The target is the PTS system mannose-specific EIIAB component from Propionibacteriales, and the sequence used may be one domain of it. Such proteins belong to a bacterial system that imports sugars and phosphorylates them on the way in.

Target sequence: MPGIIVTGHGHFATGIVSALELILGPQDGLVAVDFPEGDTATQITENLTSAVDSFGGGAVVVFSDLRGGQPFNVASALCTDHPNLRVAFGTNLPLLIEAVTRFGGNAIHVPDETLLEEVIRAGAESVGKFTVGTGASSAQDDWD

The site combines helical residues (L22, I23, L24, P94, I97, E98, V100, T101, A122, S126) with loop residues (M1, G25, P26, Q27, G104, W143). Much of it is nonpolar, but E98 brings a negative charge, and some backbone groups are open to hydrogen bonds.

The binder is an 80-residue minibinder that meets the target with helices 2 and 3.

Starting design: SELEEELRELARKIVKEAFKKKGHLSADDIAEVMREARRLARYVIKRRYKENGGEEVSEEEKERAAYLLAKFVLEELQKQ

Predicted starting complex, target first:
Amino acid sequence: MPGIIVTGHGHFATGIVSALELILGPQDGLVAVDFPEGDTATQITENLTSAVDSFGGGAVVVFSDLRGGQPFNVASALCTDHPNLRVAFGTNLPLLIEAVTRFGGNAIHVPDETLLEEVIRAGAESVGKFTVGTGASSAQDDWD
Amino acid sequence: SELEEELRELARKIVKEAFKKKGHLSADDIAEVMREARRLARYVIKRRYKENGGEEVSEEEKERAAYLLAKFVLEELQKQ
Repeated sequence: MPGIIVTGHGHFATGIVSALELILGPQDGLVAVDFPEGDTATQITENLTSAVDSFGGGAVVVFSDLRGGQPFNVASALCTDHPNLRVAFGTNLPLLIEAVTRFGGNAIHVPDETLLEEVIRAGAESVGKFTVGTGASSAQDDWD
Repeated sequence: SELEEELRELARKIVKEAFKKKGHLSADDIAEVMREARRLARYVIKRRYKENGGEEVSEEEKERAAYLLAKFVLEELQKQ
């Protein structure tokens, strides 16, 4: 599995990683980098650089909260000097579940652009609203 | 260990049945599979101790079984 870095404003990263690990269990290649109130562009740059470098030049995917925010901008700038770094934005919990599940199986492999695009699409498609009468809960007897 | 081997086999069965019913698993389906796996692990370890002498299973032992089964289920999902 490539290194996975989650980053965002406030405690977005530690919060969403907490939820992810509650569901999937602890993930060794998963790092959270927050950008809380009071941190500067220099601080987030140092923290993200350190996180990326912790994977020893191996493959890394950064999942950021908002396009155009400091976490996203800093991660994107790091791509210039890190050819195996990929950066995504608009992260939600289903997106990260897909990433861990689909990137797994090989610690050295970099997900190709098609696989990353599929994970992003799955995350975007998971956003919705409740509609009366959808009836999606019929799978409760999966265990016989 | 014998317990670990049992939990690995159970993980394979859980994943097989999940894919049999749906063909494809969304993130929501995966989350449900993981939740049910933890519940089942706690049941299995409790039943196993009852069969071996009726001693009460500690919370630590239940959490360890849940951790192991969840880990093995995720490993199986990652092979798909």

Both the structures and the binding outcomes below are computed; no laboratory measurement supports them. Each variant was built from the working design, the best so far, and took its place only if predicted binding improved.

## Variant 1: M34A, R35M, Q78R

Three replacements were made: M34A and R35M in helix 2, and Q78R in helix 3. Predicted binding was reduced. M34 had packed on the target's L24, and A34 still did, but alanine is smaller and probably covers less of it. M35 gained packing on I23, where R35 had made no steady contact. Q78 had hydrogen-bonded to the backbone of V100 and packed on T101 and G104; R78 bonded to the backbones of V100 and T101 and kept G104. Elsewhere, R38 lost its bond to I23 and L74 its packing on L24.

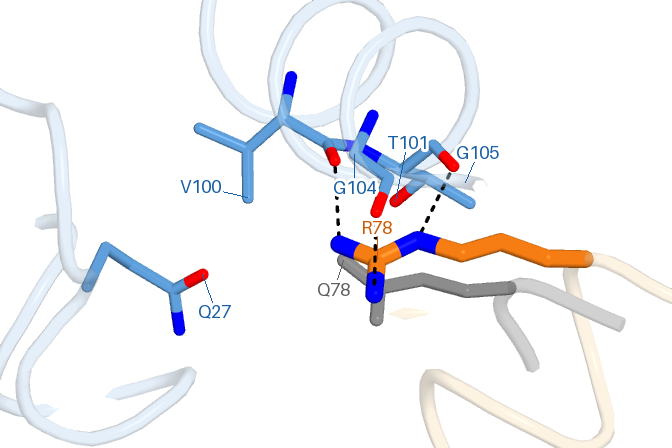
Close-up of Q78R, with the old side chain in gray, the new one in orange, and the target's Q27, V100, T101, G104 and G105 in blue. Dashes in these pictures mark polar contacts in a single prediction; the description keeps to bonds found in a majority of the models.

## Variant 2: S26R, Y67W, L77K

The replacements were S26R, in the loop before helix 2, and Y67W and L77K in helix 3. The variant's predicted binding was reduced relative to the working design. Y67 had packed on the target's P26, whereas W67 turned to L22 and G25, perhaps because tryptophan is bulkier. R26 gained a hydrogen bond to the backbone of E125, and K77, like L77, only grazed T101. The binder's A31 and R38 gained packing on I23, while L74 lost L24.

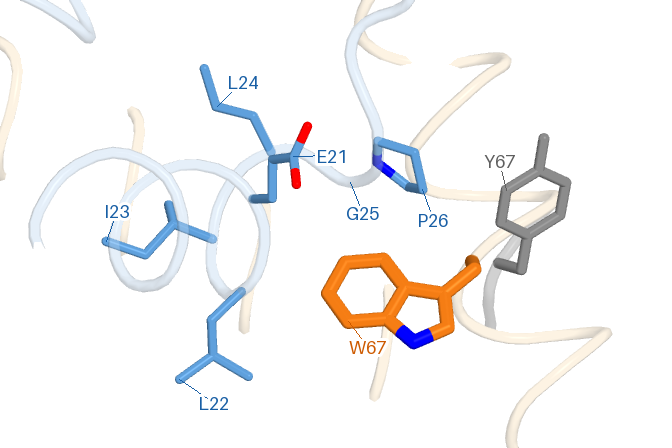
Close-up of Y67W with the target's E21, L22, I23, L24, G25 and P26.

## Variant 3: I14L, A27K, E36M

This variant combined I14L in helix 1 with A27K and E36M in helix 2. Predicted binding was greatly reduced, and the model could not place the binder with confidence. Only A27 had touched the target, packing on P94 and I97 while its backbone hydrogen-bonded to E98. Lysine is long and charged, so it probably suits those two nonpolar neighbors poorly. The three changes were not separated.

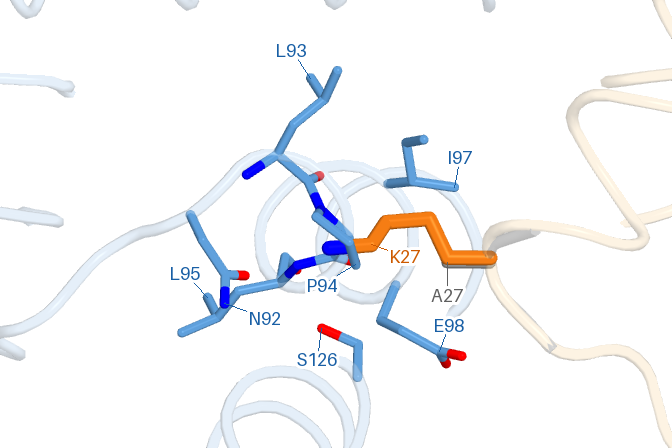
Close-up of A27K, laid onto the earlier design's pose, with the target's N92, L93, P94, L95, I97, E98 and S126.

## Variant 4: M34Y, R38L

Two helix 2 positions changed, M34Y and R38L. Modelled binding was greatly reduced, with no reliable placement. In the working design M34 packed on the target's L24, and R38 hydrogen-bonded to the backbones of L22 and I23. Leucine's side chain cannot form hydrogen bonds, which may be part of the problem, though the bulkier Y34 could equally have contributed.

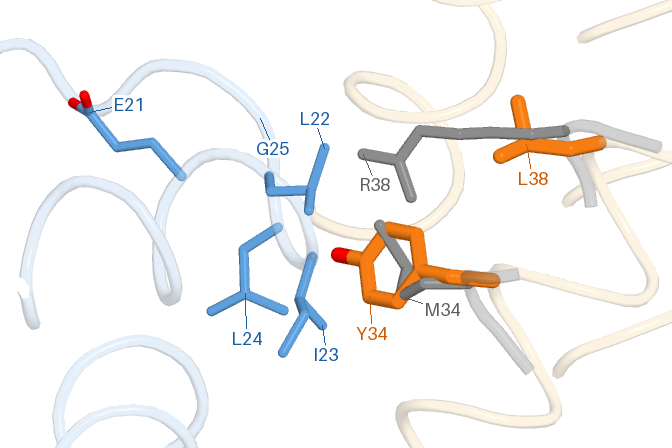
Close-up of M34Y and R38L, laid onto the earlier design's pose, with the target's E21, L22, I23, L24 and G25.

## Variant 5: K22I, R38F, Q78E

Here K22I fell in the loop before helix 2, R38F in helix 2 and Q78E in helix 3. Again predicted binding was greatly reduced and the pose was uncertain. K22 had made no steady contact. R38 and Q78 had both bonded to target backbone, at L22 and I23 and at V100 respectively. Phenylalanine has no side-chain group to replace the arginine's hydrogen bonds, a likely but unisolated cause.

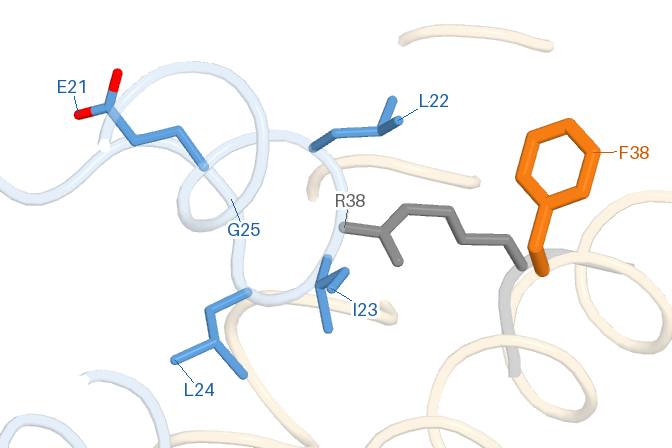
Close-up of R38F, laid onto the earlier design's pose, with the target's E21, L22, I23, L24 and G25.

## Variant 6: M34V, R38L, L74M

M34V and R38L in helix 2 were joined by L74M in helix 3. The prediction was again for greatly reduced binding, without a trustworthy pose. M34 and L74 had both packed on the target's L24, beside the backbone bonds of R38. All three replacements are nonpolar, so the clearest chemical loss is probably the arginine's ability to hydrogen-bond, but the variant cannot apportion blame.

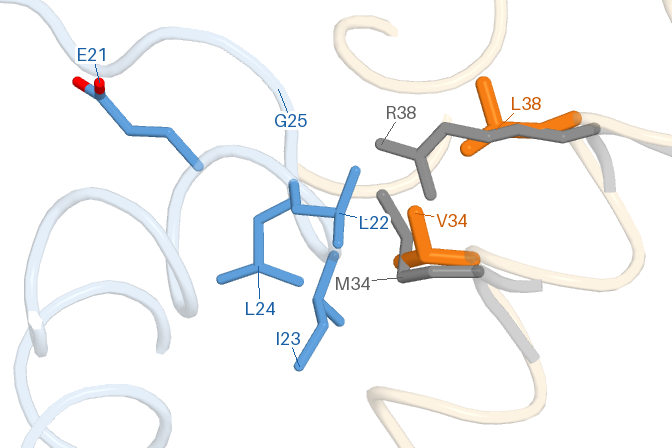
Close-up of M34V and R38L with the target's E21, L22, I23, L24 and G25.

## Variant 7: A27P, Q78R

This pair placed A27P at the start of helix 2 and Q78R in helix 3. Predicted binding was greatly reduced, and the modelled position was not dependable. A27 had packed on the target's P94 and I97 with a backbone hydrogen bond to E98; Q78 had bonded to the backbone of V100 and packed on T101 and G104. Without a confident structure, the contacts cannot say why the pair fared badly.

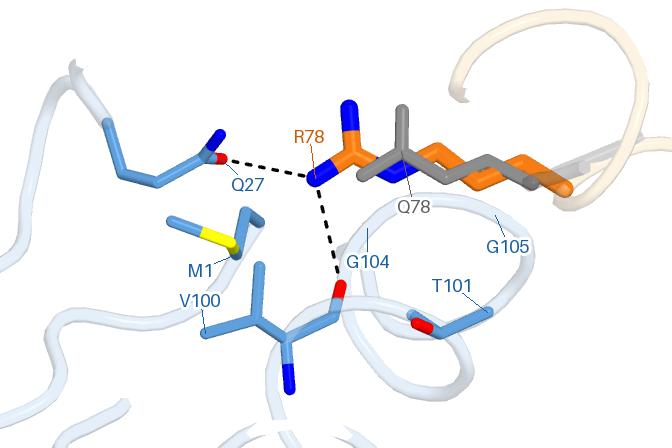
Close-up of Q78R with the target's M1, Q27, V100, T101, G104 and G105.

## Variant 8: E36L, Y67V

E36L in helix 2 was paired with Y67V in helix 3. Predicted binding was reduced, and the binder settled in a different pose. Position 36 made no steady target contact before or after. Y67 had packed on P26, but the smaller V67 packed on L24 instead. Losing the P26 contact may have mattered, as it may have for W67, although the change of pose blurs the comparison.

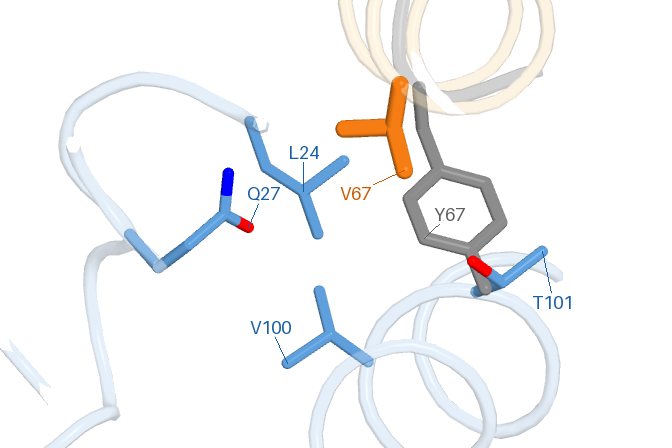
Close-up of Y67V, with the old binder laid onto the new pose, and the target's L24, Q27, V100 and T101.

## Variant 9: E17D, I30L, A31V

These were three conservative replacements: E17D in helix 1, and I30L and A31V in helix 2. Despite that, predicted binding was greatly reduced and no placement was reliable. I30 had packed on the target's I97 and T101, A31 had only brushed I23, and E17 had made no steady contact. Each new residue resembles the old one, and the contacts do not explain so large an effect.

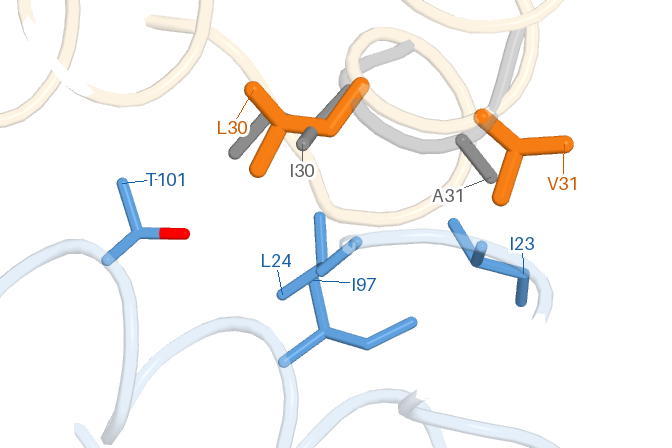
Close-up of I30L and A31V with the target's I23, L24, I97 and T101.

## Variant 10: S26P, A27V, E36P

S26P lay in the loop before helix 2, A27V at the helix's start and E36P farther along it. Predicted binding was greatly reduced, with the pose left unresolved. S26 had only skimmed E98, A27 had held P94, I97 and E98, and E36 had touched nothing steadily. Proline tends to disrupt a helix when placed within one, so E36P may have harmed the binder's own fold, though the other two changes cannot be excluded.

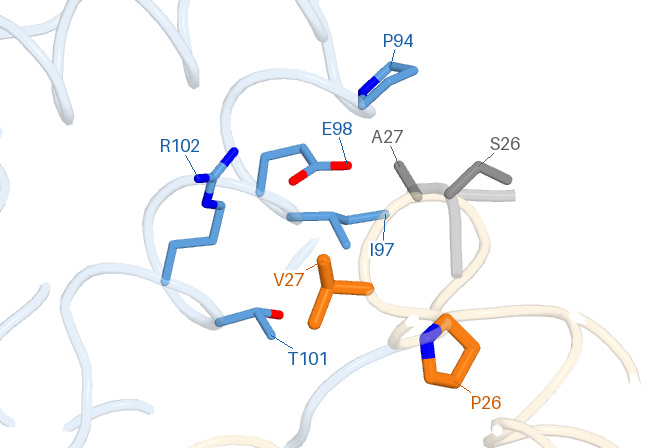
Close-up of S26P and A27V, laid onto the earlier design's pose, with the target's P94, I97, E98, T101 and R102.

## Variant 11: E32R, R35M, Y67N

E32R and R35M changed helix 2, and Y67N changed helix 3. Predicted binding was improved, so all three replacements entered the working design. The pose shifted. R32 now packed on the target's W143 and M35 on I23, where E32 and R35 had made no steady contact. N67 kept the packing on P26, and A31 gained I23. R38 lost its bond to I23's backbone, and L74 its packing on L24. Nonpolar methionine probably suits I23 better than arginine, but the three effects were not separated.

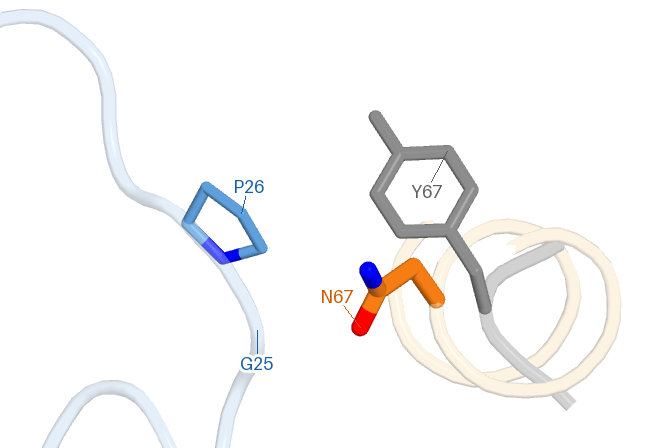
Close-up of Y67N with the target's G25 and P26.

## Variant 12: A31L, R38Y, Q78T

A31L and R38Y in helix 2 came with Q78T in helix 3. This combination left predicted binding greatly reduced. L31 still packed on the target's I23, and Y38 bonded to the backbones of L22 and I23, where R38 had bonded only to L22. T78 kept G104 but lost the V100 bond and the T101 packing, probably because threonine is shorter than glutamine. M35 also lost I23, and N67 lost P26.

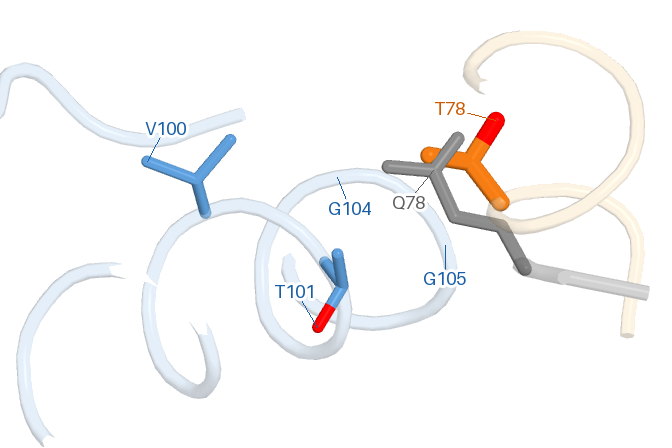
Close-up of Q78T with the target's V100, T101, G104 and G105.

## Variant 13: A27M, M34V, A70S

The replacements were A27M and M34V in helix 2 and A70S in helix 3. Predicted binding was reduced. M27 packed on the target's P94, E98 and A122, but lost A27's packing on I97 and its backbone bond to E98. V34 kept L24 but lost I23, as might be expected of a shorter side chain. S70 gained a hydrogen bond to the backbone of L24. Elsewhere I30 lost I97, A31 lost I23 and R38 lost its bond to L22.

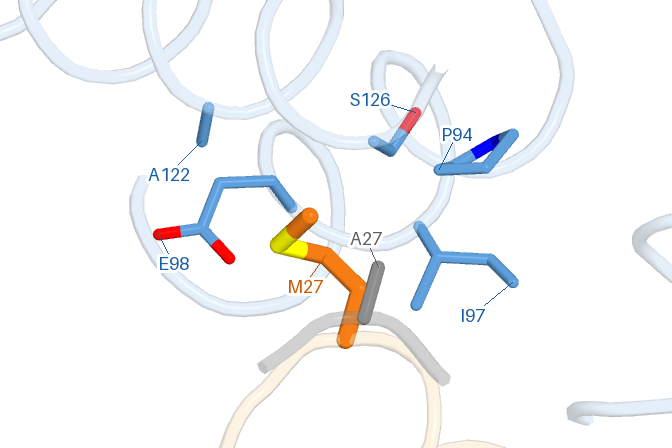
Close-up of A27M with the target's P94, I97, E98, A122 and S126.

## Variant 14: A27P, Q78R

The pair from variant 7, A27P and Q78R, was tried on the new working design. This time predicted binding was improved, and both replacements were carried forward. P27 kept the packing on P94, I97 and E98 and added A122, at the cost of the backbone bond to E98. R78 still bonded to the backbone of V100 and packed on G104, but gave up T101. A31 lost I23. Proline is nonpolar, which probably suits P94 and I97, but the earlier result shows that the surrounding sequence matters too.

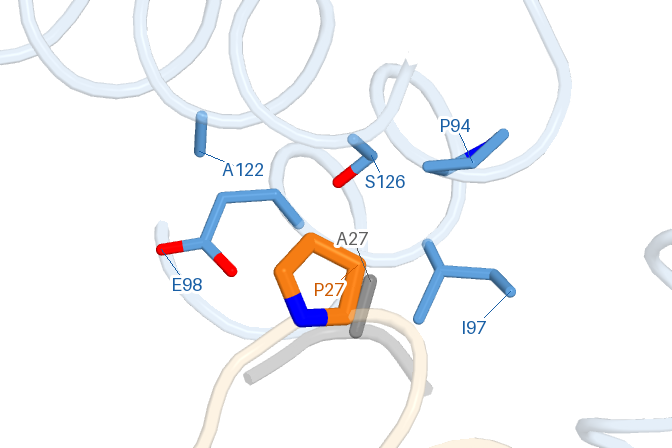
Close-up of A27P with the target's P94, I97, E98, A122 and S126.

## Variant 15: D28E, L77V

D28E in helix 2 was combined with L77V in helix 3. Predicted binding was essentially unchanged, and the working design stayed as it was. D28 had just grazed P94, while the longer E28 hydrogen-bonded to S126. V77 touched T101 as lightly as L77 had. A31 regained I23, but P27 lost A122 and I30 lost T101. Perhaps these gains and losses roughly cancelled.

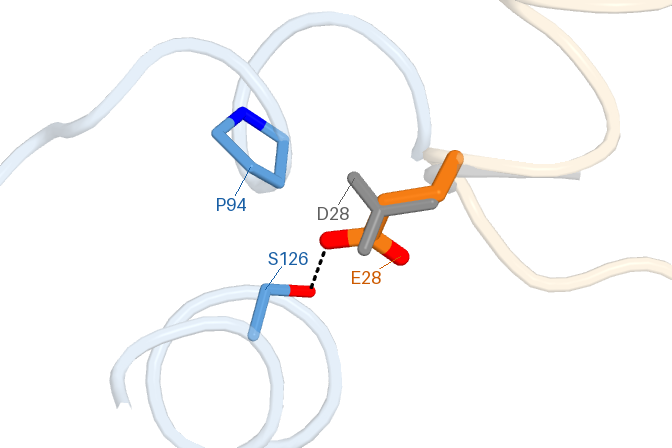
Close-up of D28E with the target's P94 and S126.

## Variant 16: N67L, L74I

Both replacements, N67L and L74I, lay in helix 3. The variant was predicted to bind less well, a plain reduction. N67 had packed on the target's P26, but L67 only grazed G25 and P26. I74 held L24 as L74 had, and R78 lost G104. The weaker hold on P26 is a plausible cause, in line with the other losses of that contact, though L74I was not tested apart.

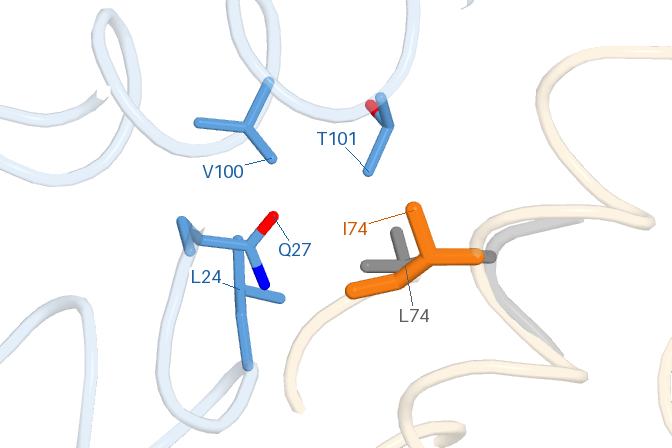
Close-up of L74I with the target's L24, Q27, V100 and T101.

## Variant 17: R38H, A70V, L77E

R38H in helix 2 was joined by A70V and L77E in helix 3. Predicted binding was greatly reduced. Yet H38 bonded to the backbones of both L22 and I23, where R38 had bonded to L22 and packed on I23. V70 packed on L24, which A70 had only skimmed, and E77 touched T101 as faintly as L77 had. These contacts do not account for the size of the drop.

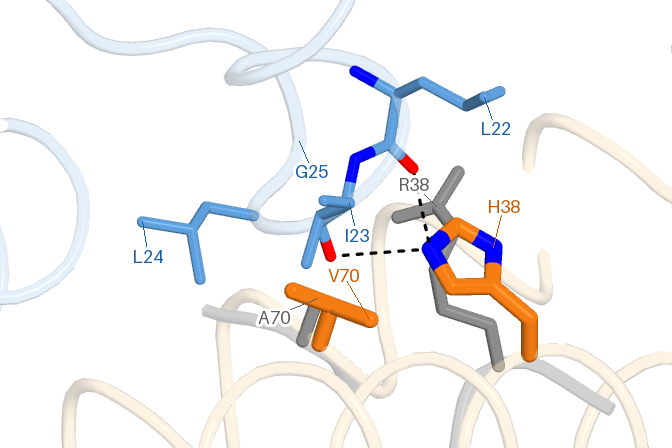
Close-up of R38H and A70V with the target's L22, I23, L24 and G25.

## Variant 18: P27V, M35Q, L74F

P27V and M35Q in helix 2 accompanied L74F in helix 3. Predicted binding was greatly reduced, and confidence in the pose was lost. P27 had packed on P94, I97, E98 and A122, M35 on I23 and L74 on L24. Glutamine is polar and probably a poorer partner for I23 than methionine, but the bulkier F74 and the loss of P27 are equally open explanations.

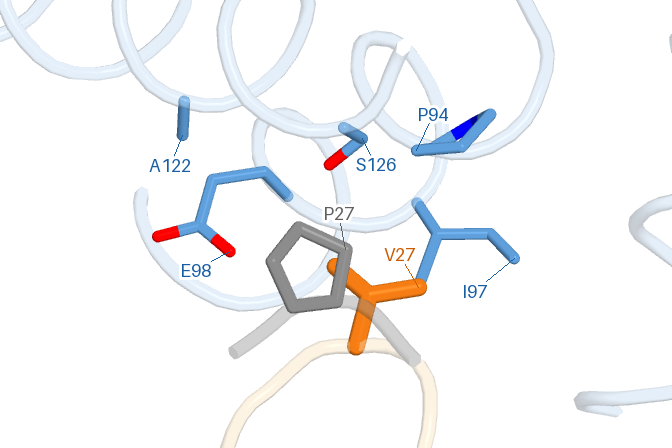
Close-up of P27V with the target's P94, I97, E98, A122 and S126.

## Variant 19: D28F, G54L, A70S

D28F lay in helix 2, G54L in a loop and A70S in helix 3. Predicted binding was improved, and the three replacements joined the working design. F28 packed on S126, where D28 had only grazed P94. S70 hydrogen-bonded to the backbone of L24, something alanine's side chain cannot do. L54, like G54, made no steady contact. P27 lost A122, M34 lost I23 and R38 lost its bond to L22, so the gain came despite some losses, and no single replacement can claim it.

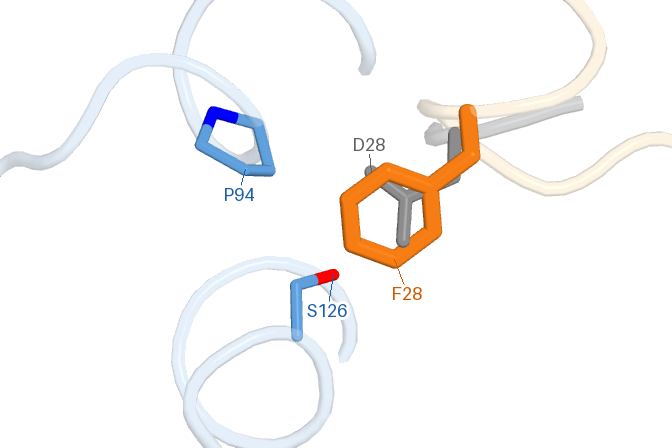
Close-up of D28F with the target's P94 and S126.

## The final design

The overall best was variant 19, which carries A27P, D28F, E32R, R35M, G54L, Y67N, A70S and Q78R. Its predicted binding was far better than the starting design's, and its interface was modelled with confidence.

Final design: SELEEELRELARKIVKEAFKKKGHLSPFDIARVMMEARRLARYVIKRRYKENGLEEVSEEEKERAANLLSKFVLEELRKQ

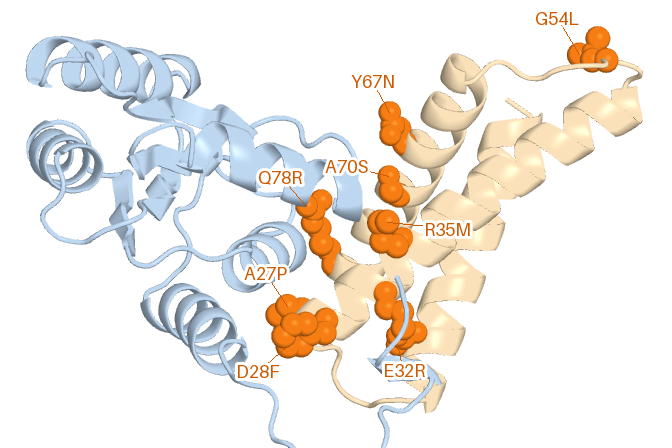
The whole final complex, with the target in pale blue, the binder in pale orange, and the side chains that differ from the start as orange spheres.

## What this target wants from a binder

The predictions favor a nonpolar face on helix 2. Position 27 meets P94, I97 and E98; proline did well there in the later design, while lysine, valine and methionine all came with reductions. I30 covers I97 and T101. M34 sits on L24, and alanine, valine and tyrosine each accompanied poorer predictions. M35 reaches I23 and W143, although it appeared in both a reduced and an improved variant. R32 also packs on W143, and F28 on S126, each seen in only one combination.

On helix 3, position 67 should keep its packing on P26. Asparagine did so in the improved design, whereas tryptophan, valine and leucine lost or weakened it. Position 78 favors a long side chain that can hydrogen-bond to the backbone of V100: glutamine and, in the right setting, arginine. Serine at 70 can bond to the backbone of L24, but its variants fared both ways. L74 is best left alone, since methionine, isoleucine and phenylalanine all came with reductions.

Some cautions remain. Lysine or glutamate at position 77, beside T101, accompanied losses, while valine made no clear difference. Every replacement of R38 came with a large reduction, even when backbone bonds survived, yet the final design no longer shows a steady contact there, so its role is unclear. Most replacements were tested in company, and A27P with Q78R changed from harmful to helpful as the background changed. The predictions therefore favor judging each replacement in the design that will carry it.